# Design review: a minibinder against Lapidilactobacillus dihydrofolate reductase

The target is dihydrofolate reductase from Lapidilactobacillus, the enzyme that reduces dihydrofolate to tetrahydrofolate. The binding site spans a helix and neighboring loops, where basic side chains lie among prolines and other nonpolar residues.

Target sequence: MREFRKDVAQMTIAFVWAESIGGVIGRDGQLPWRIPADLKHFKELTWQKTIILGHRTWQSFPKQQPLPQRQHWILTHQPASAFPAAVKVYHDANSIRQAVIQAPETDFYVIGGVSLFELFEDLVTDLYCTKIDHVYVGDVVMPPLAWQQFDLQSEQVLPATEKTPTITFEHWQRRN

Starting binder, 80 residues: QFDEAEVDELFEDLMALEDFATTARSSRDRRRLKREVRRLIARVRRARREAAREGDEFSVELLDKLLFDVEQLLDDVENQ

Folding the sequences together gives this model.
Amino acid sequence: MREFRKDVAQMTIAFVWAESIGGVIGRDGQLPWRIPADLKHFKELTWQKTIILGHRTWQSFPKQQPLPQRQHWILTHQPASAFPAAVKVYHDANSIRQAVIQAPETDFYVIGGVSLFELFEDLVTDLYCTKIDHVYVGDVVMPPLAWQQFDLQSEQVLPATEKTPTITFEHWQRRN
Amino acid sequence: QFDEAEVDELFEDLMALEDFATTARSSRDRRRLKREVRRLIARVRRARREAAREGDEFSVELLDKLLFDVEQLLDDVENQ
Repeated sequence: MREFRKDVAQMTIAFVWAESIGGVIGRDGQLPWRIPADLKHFKELTWQKTIILGHRTWQSFPKQQPLPQRQHWILTHQPASAFPAAVKVYHDANSIRQAVIQAPETDFYVIGGVSLFELFEDLVTDLYCTKIDHVYVGDVVMPPLAWQQFDLQSEQVLPATEKTPTITFEHWQRRN
Repeated sequence: QFDEAEVDELFEDLMALEDFATTARSSRDRRRLKREVRRLIARVRRARREAAREGDEFSVELLDKLLFDVEQLLDDVENQ
């Protein structure tokens, strides 16, 4: 298994997610919030990148269509014929994990759900976490991460508005 | 040239209409709500056409998400 090295290979395996107080990331297959700044942040991070997602996350996309300017790798039990031709479909966890390992020059952005975060937890190099300073009711929480293995690289605080709570965009990078 | 700040304004207008939807009880308020939601849909569609004409795919994606949400709001309001 090739270890990440920034000065030799610039491979990135990133997690991108937003969580509210208590680690909540979802409710009934959707986000419990609408925060335009976080939507923009997600799109900026993933623009022209390869995103890795599960079937339920795919179902949350408007009209279940690919997002523009991304490559889509989806882990699903559904047949590939159920997806647009541009989507790359994997049917089991080992196959998508091996495909990522064998593409060290590609940057991958894992966007959920829980099973995908768990599948790549030992390989992830970068954490892009939006911390939402509000309590939302939800039925899905972010799985435990080995935060002690990562260093905070940057953070940006967006103060609350009338319609949105204070949010913080955090970037953490795994220590070598 | 298309101004990305317009997208922010349109999202804020949607959120304001969603708040209004939680308190709109009278037939007059509900008619006003429906009218304003339809106006917002038209504004979002116009913004989307302008962004698309300029090749601003990033803004088009944001506006497609916004349009989906505003259309869902109209659907919810019309089914009350």

On binder helix 1, Asp8, Glu18 and Asp19 form salt bridges with target Lys40, Arg34 and Lys163, respectively. Binder helix 3 lies against target Leu39, Lys43, Trp47 and the loop carrying Pro62, Pro68, Gln69 and Arg70.

All structures and outcomes here are computed, and none is confirmed by experiment. Each variant is built on and compared with the baseline, the best design so far.

## M15Y, E18K and E61V

The prediction for M15Y, E18K and E61V is severely impaired binding. In the baseline, binder Met15 rests against target Pro36 and Lys163, while binder Glu18 pairs with target Arg34, and binder Glu61 with target Lys43 and Arg70. The variant cannot be placed reliably, but losing both acids and putting a lysine beside an arginine plausibly spoils the charge match. The starting design remains the baseline.

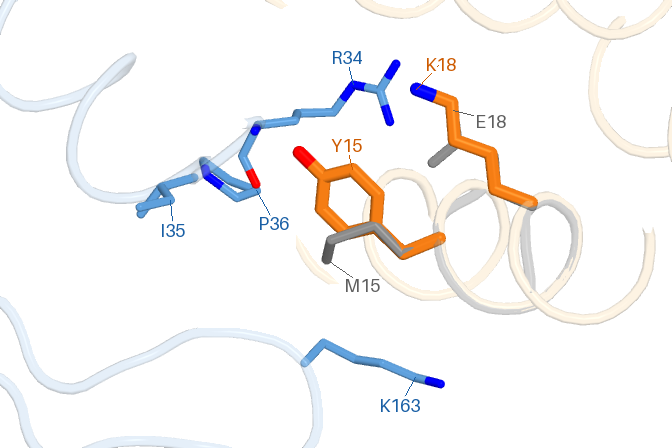
M15Y and E18K overlaid on the baseline pose, with old side chains gray, new ones orange, and target Arg34, Pro36 and Lys163 blue. The close-ups each come from a single predicted structure, whose polar contacts are dashed; only those that persist from model to model count as bonds in the text.

## F58L, E61V and L62I

Against the baseline, F58L, E61V and L62I are predicted to bind far worse and are discarded. Binder Phe58 and Leu62 cover the target helix between Leu39 and Trp47. Shrinking the ring, removing binder Glu61's charge and adding β-branched residues, which helices disfavor, could all contribute, though no dependable pose emerges.

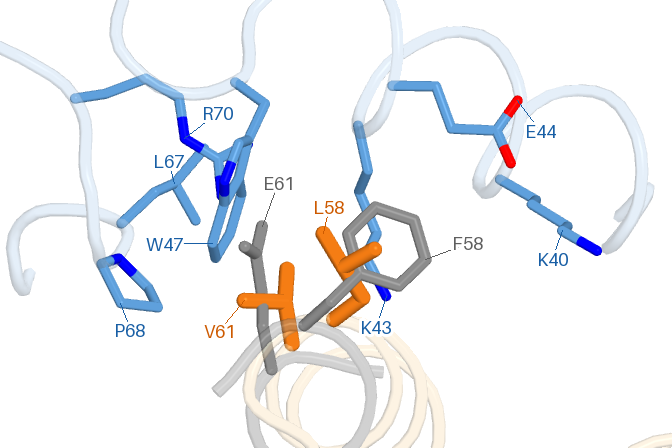
E61V and F58L near target Lys43, Trp47, Pro68 and Arg70.

## F11D, A16D and F58W

With F11D, A16D and F58W introduced, predicted affinity rises sharply. Binder Asp11 replaces the phenylalanine's packing against target Arg34 with a salt bridge and still touches target Pro36. Binder Asp16 pairs with target Lys163, where alanine has no lasting contact. Binder Trp58 keeps the old ring's contacts with target Lys43, Glu44 and Trp47 and adds a backbone hydrogen bond to Lys43.

Each mutation adds a polar interaction that seems suited to this surface, but their shares cannot be separated. All three enter the baseline.

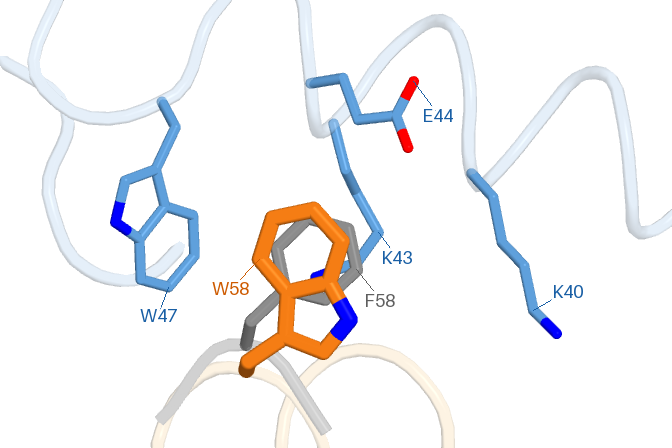
F58W beside target Lys40, Lys43, Glu44 and Trp47.

## M15L, L62D and Q72R

Together, M15L, L62D and Q72R greatly stabilize the modelled complex, and all are carried forward. Binder Leu15 keeps methionine's contacts with target Pro36 and Lys163, leaves Arg34 and reaches Thr164. Binder Asp62 trades leucine's packing against target Leu39, Lys40 and Lys43 for a salt bridge to Lys43. Binder position 72, previously without a steady partner, now grazes target Gln30.

Elsewhere, binder Glu18 gains packing against target Arg34, while binder Glu61 loses its bridge to target Lys43 and its contact with Leu67. An acid may suit the lysines facing binder position 62 better than leucine does, although this variant does not isolate it.

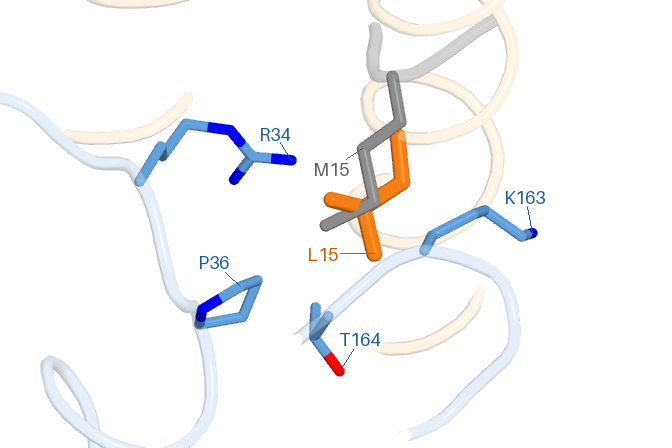
M15L among target Arg34, Pro36, Lys163 and Thr164.

## F2I, V37T and F68H

Computed affinity following F2I, V37T and F68H turns out much lower, so the baseline stands. Of the original binder residues, only Phe68 steadily touches the target, at Pro62. Histidine may be too polar for that proline, or the other mutations may disturb the binder's fold. Without a reliable pose, the cause stays open.

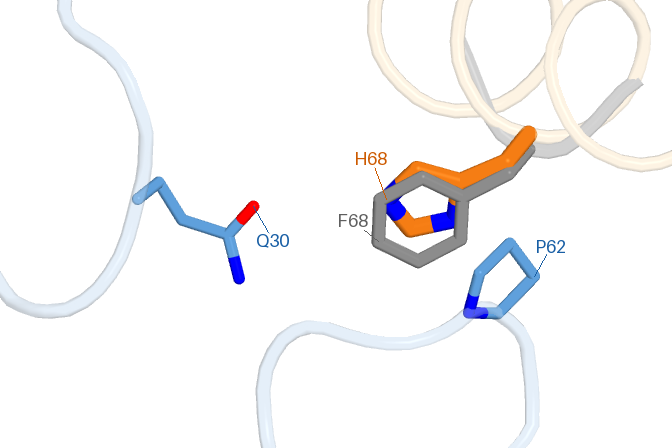
F68H overlaid on the baseline pose near target Gln30 and Pro62.

## E18R, L67I and F68H

Predicted binding with E18R, L67I and F68H worsens greatly, and none is kept. The variant's placement is uncertain, but an arginine replacing binder Glu18 would probably repel target Arg34. The binder ring facing target Pro62 also changes, while binder Leu67 has no steady target contact to lose.

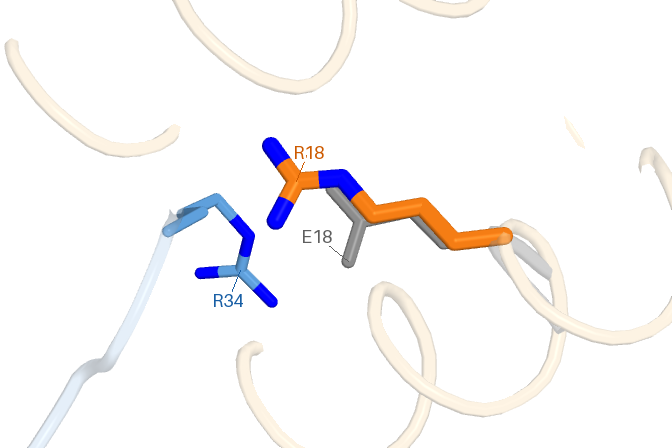
E18R overlaid on the baseline pose beside target Arg34.

## E57S, E61D and D69S

Modelling E57S, E61D and D69S gives strongly impaired binding, leaving the baseline unchanged. There, binder Glu57 hydrogen-bonds to target Gln69, binder Glu61 bridges to target Arg70, and binder Asp69 touches target Arg34. No trustworthy pose results. The serines remove negative charge, and aspartate, a methylene shorter than glutamate, may fall short of its partner.

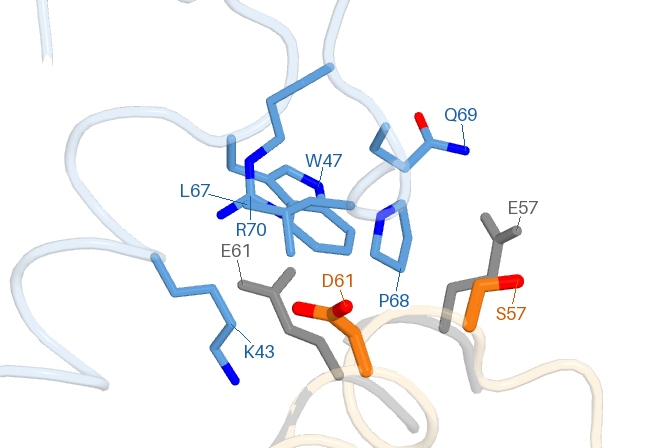
E61D and E57S overlaid on the baseline pose near target Lys43, Pro68, Gln69 and Arg70.

## V7W, L14Q and D69E

Relative to the baseline, V7W, L14Q and D69E are computed to bind far worse and are dropped. Binder Val7 only brushes target Lys40, while binder Leu14 and Asp69 lie against target Arg34. Tryptophan might crowd the interface and glutamine weaken packing around the arginine, but the variant's pose is too uncertain to tell.

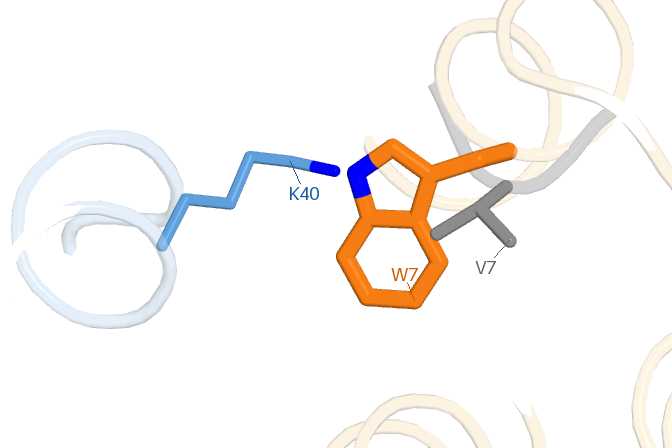
V7W overlaid on the baseline pose beside target Lys40.

## D11S, E57Y and K65A

With D11S, E57Y and K65A in place, expected affinity falls steeply. Binder Ser11 loses aspartate's salt bridge and backbone hydrogen bond to target Arg34. Binder Tyr57 still meets target Pro68 but lacks the hydrogen bond to Gln69, and binder Ala65 merely skims target Leu39 and Pro62, giving up lysine's packing against the former.

Binder Asp8 also loses its bridge to target Lys40, and binder Leu15 and Glu18 lose packing against target Thr164 and Arg34, respectively. A new bridge from binder Asp69 to target Arg34 apparently cannot compensate. The baseline holds.

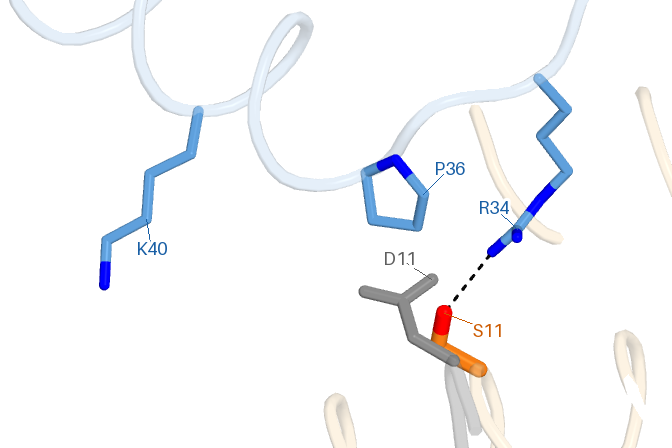
D11S near target Arg34, Pro36 and Lys40.

## E57I, E61S and D64N

The combination of E57I, E61S and D64N strongly destabilizes the predicted complex and is set aside. It removes the binder glutamates that engage target Gln69 and Arg70, and neutralizes binder Asp64, which lightly touches target Pro62. The new contacts are unresolved, but weaker attraction to the basic site is a reasonable inference.

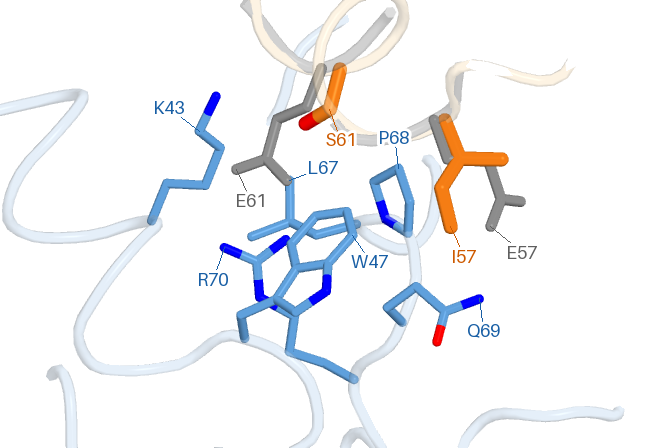
E61S and E57I overlaid on the baseline pose near target Lys43, Pro68, Gln69 and Arg70.

## D11F, E57D and F68M

Predicted affinity after D11F, E57D and F68M comes out lower. Binder Asp57 keeps the hydrogen bond to target Gln69 and adds packing there and on Trp47, and binder Met68 still covers target Pro62. The restored binder Phe11 lies against target Arg34 and Pro36 without aspartate's polar bonds.

Other contacts shift both ways: binder Asp69 gains a bridge to target Arg34, for example, while binder Asp8 loses its bridge to target Lys40. The losses on binder helix 1 may outweigh the gains on helix 3. The baseline is retained.

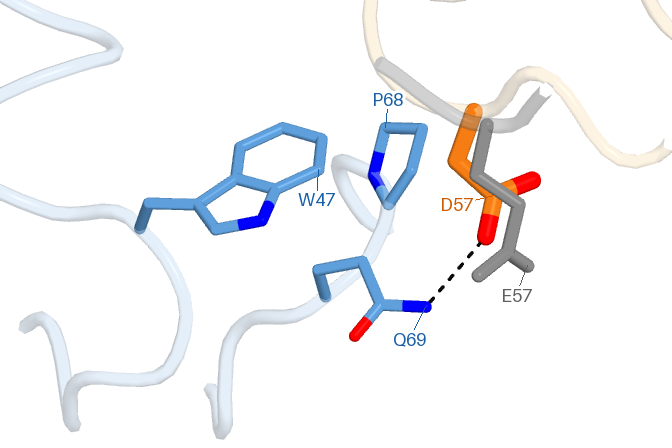
E57D beside target Trp47, Pro68 and Gln69.

## D16E, E18W and F68Y

Modelled binding with D16E, E18W and F68Y deteriorates sharply, so none is adopted. The mutations facing target Lys163 and Pro62 are conservative, whereas E18W removes the acid paired with target Arg34. That makes it the likeliest cause on chemical grounds, though there is no credible pose to check.

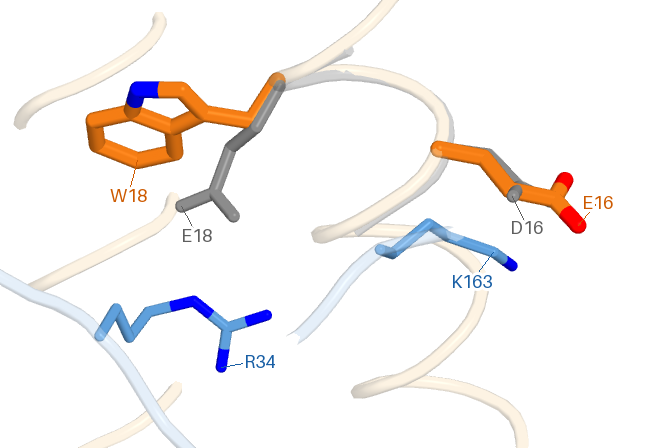
E18W and D16E overlaid on the baseline pose near target Arg34 and Lys163.

## E4M, D62Y and R72K

The prediction for E4M, D62Y and R72K is greatly weakened binding, and the baseline stays. Binder Tyr62 lies against target Leu39, Lys40 and Lys43, as the original leucine does, and the salt bridge to Lys43 passes back to binder Glu61. Binder Lys72 loses arginine's faint contact with target Gln30, and binder position 4 has no steady contact either way.

Binder helix 1 also sheds contacts, including Asp11's backbone hydrogen bond to target Arg34. The pattern again suggests that charge serves binder position 62 better than bulk.

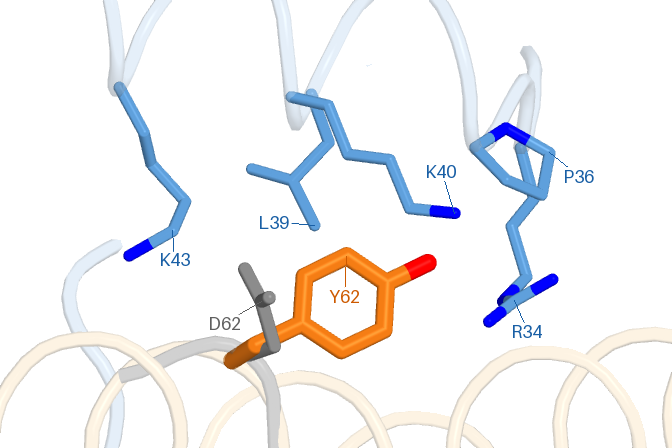
D62Y near target Leu39, Lys40 and Lys43.

## E18M, E61K and K65F

Compared with the baseline, E18M, E61K and K65F are expected to bind far worse and are not retained. They remove the binder's acids paired with target Arg34 and Arg70 and replace the lysine resting on target Leu39. No settled pose is found, but repulsion between binder Lys61 and target Lys43 and Arg70 could contribute.

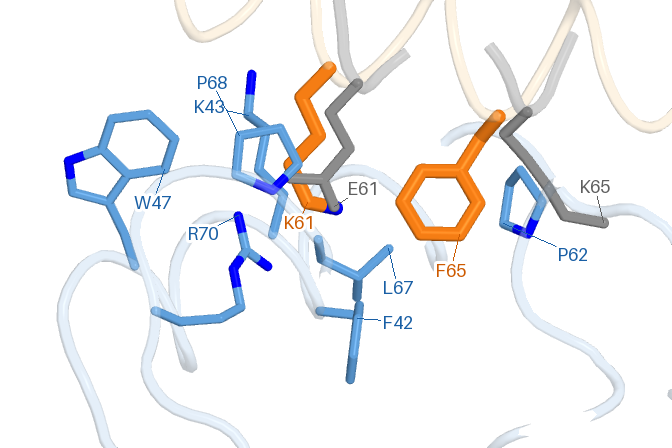
E61K and K65F near target Lys43, Pro62, Pro68 and Arg70.

## W58Q, D62I and D69E

W58Q, D62I and D69E severely destabilize the computed complex and are left out. The binder loses both its ring against target Trp47 and its acid paired with target Lys43, while its side chain facing target Arg34 lengthens. A weaker hold on the target helix is plausible, although the variant cannot be positioned reliably.

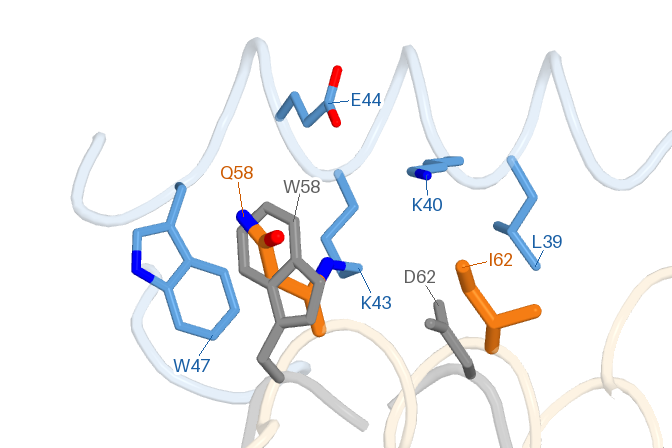
W58Q and D62I near target Leu39, Lys43, Glu44 and Trp47.

## The final design and what the target wants

The best design carries F11D, M15L, A16D, F58W, L62D and Q72R. Its interface is confidently modelled, and it is predicted to bind far better than the start.

Final binder: QFDEAEVDELDEDLLDLEDFATTARSSRDRRRLKREVRRLIARVRRARREAAREGDEWSVEDLDKLLFDVERLLDDVENQ

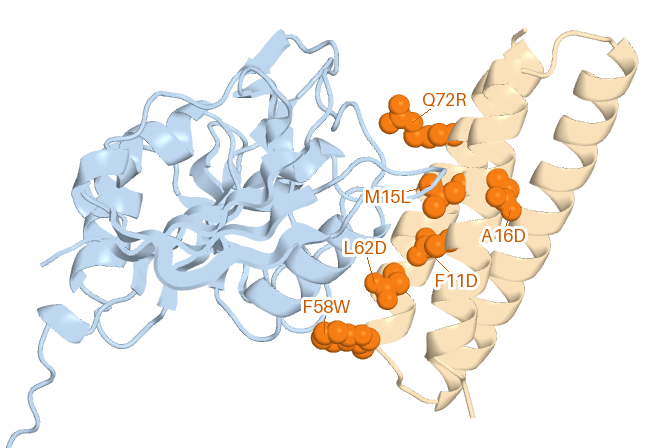
The final complex, with the target pale blue, the binder pale orange and side chains that differ from the start as orange spheres.

The predictions favor an acidic binder face matched to the target's basic residues. On helix 1, that means Asp8 for target Lys40, Asp11 and Glu18 for target Arg34, and Glu12 and Asp16 for target Lys163. On helix 3, it means Glu61 for target Arg70, Asp62 for target Lys43, and a hydrogen-bonding residue at 57 for target Gln69.

Between these charges, the favored binder packs Trp58 against target Lys43, Glu44 and Trp47, Phe68 against target Pro62, Lys65 against target Leu39, and leucines at 14 and 15 against target Arg34 and Pro36, respectively.

The predictions argue against neutralizing or reversing the binder's interface acids, or placing bulky hydrophobic residues at 11 and 62. Every variant altering binder Glu18 or Glu61 lacks a reliable pose. Because all mutations come in groups, these preferences for individual positions remain inferences.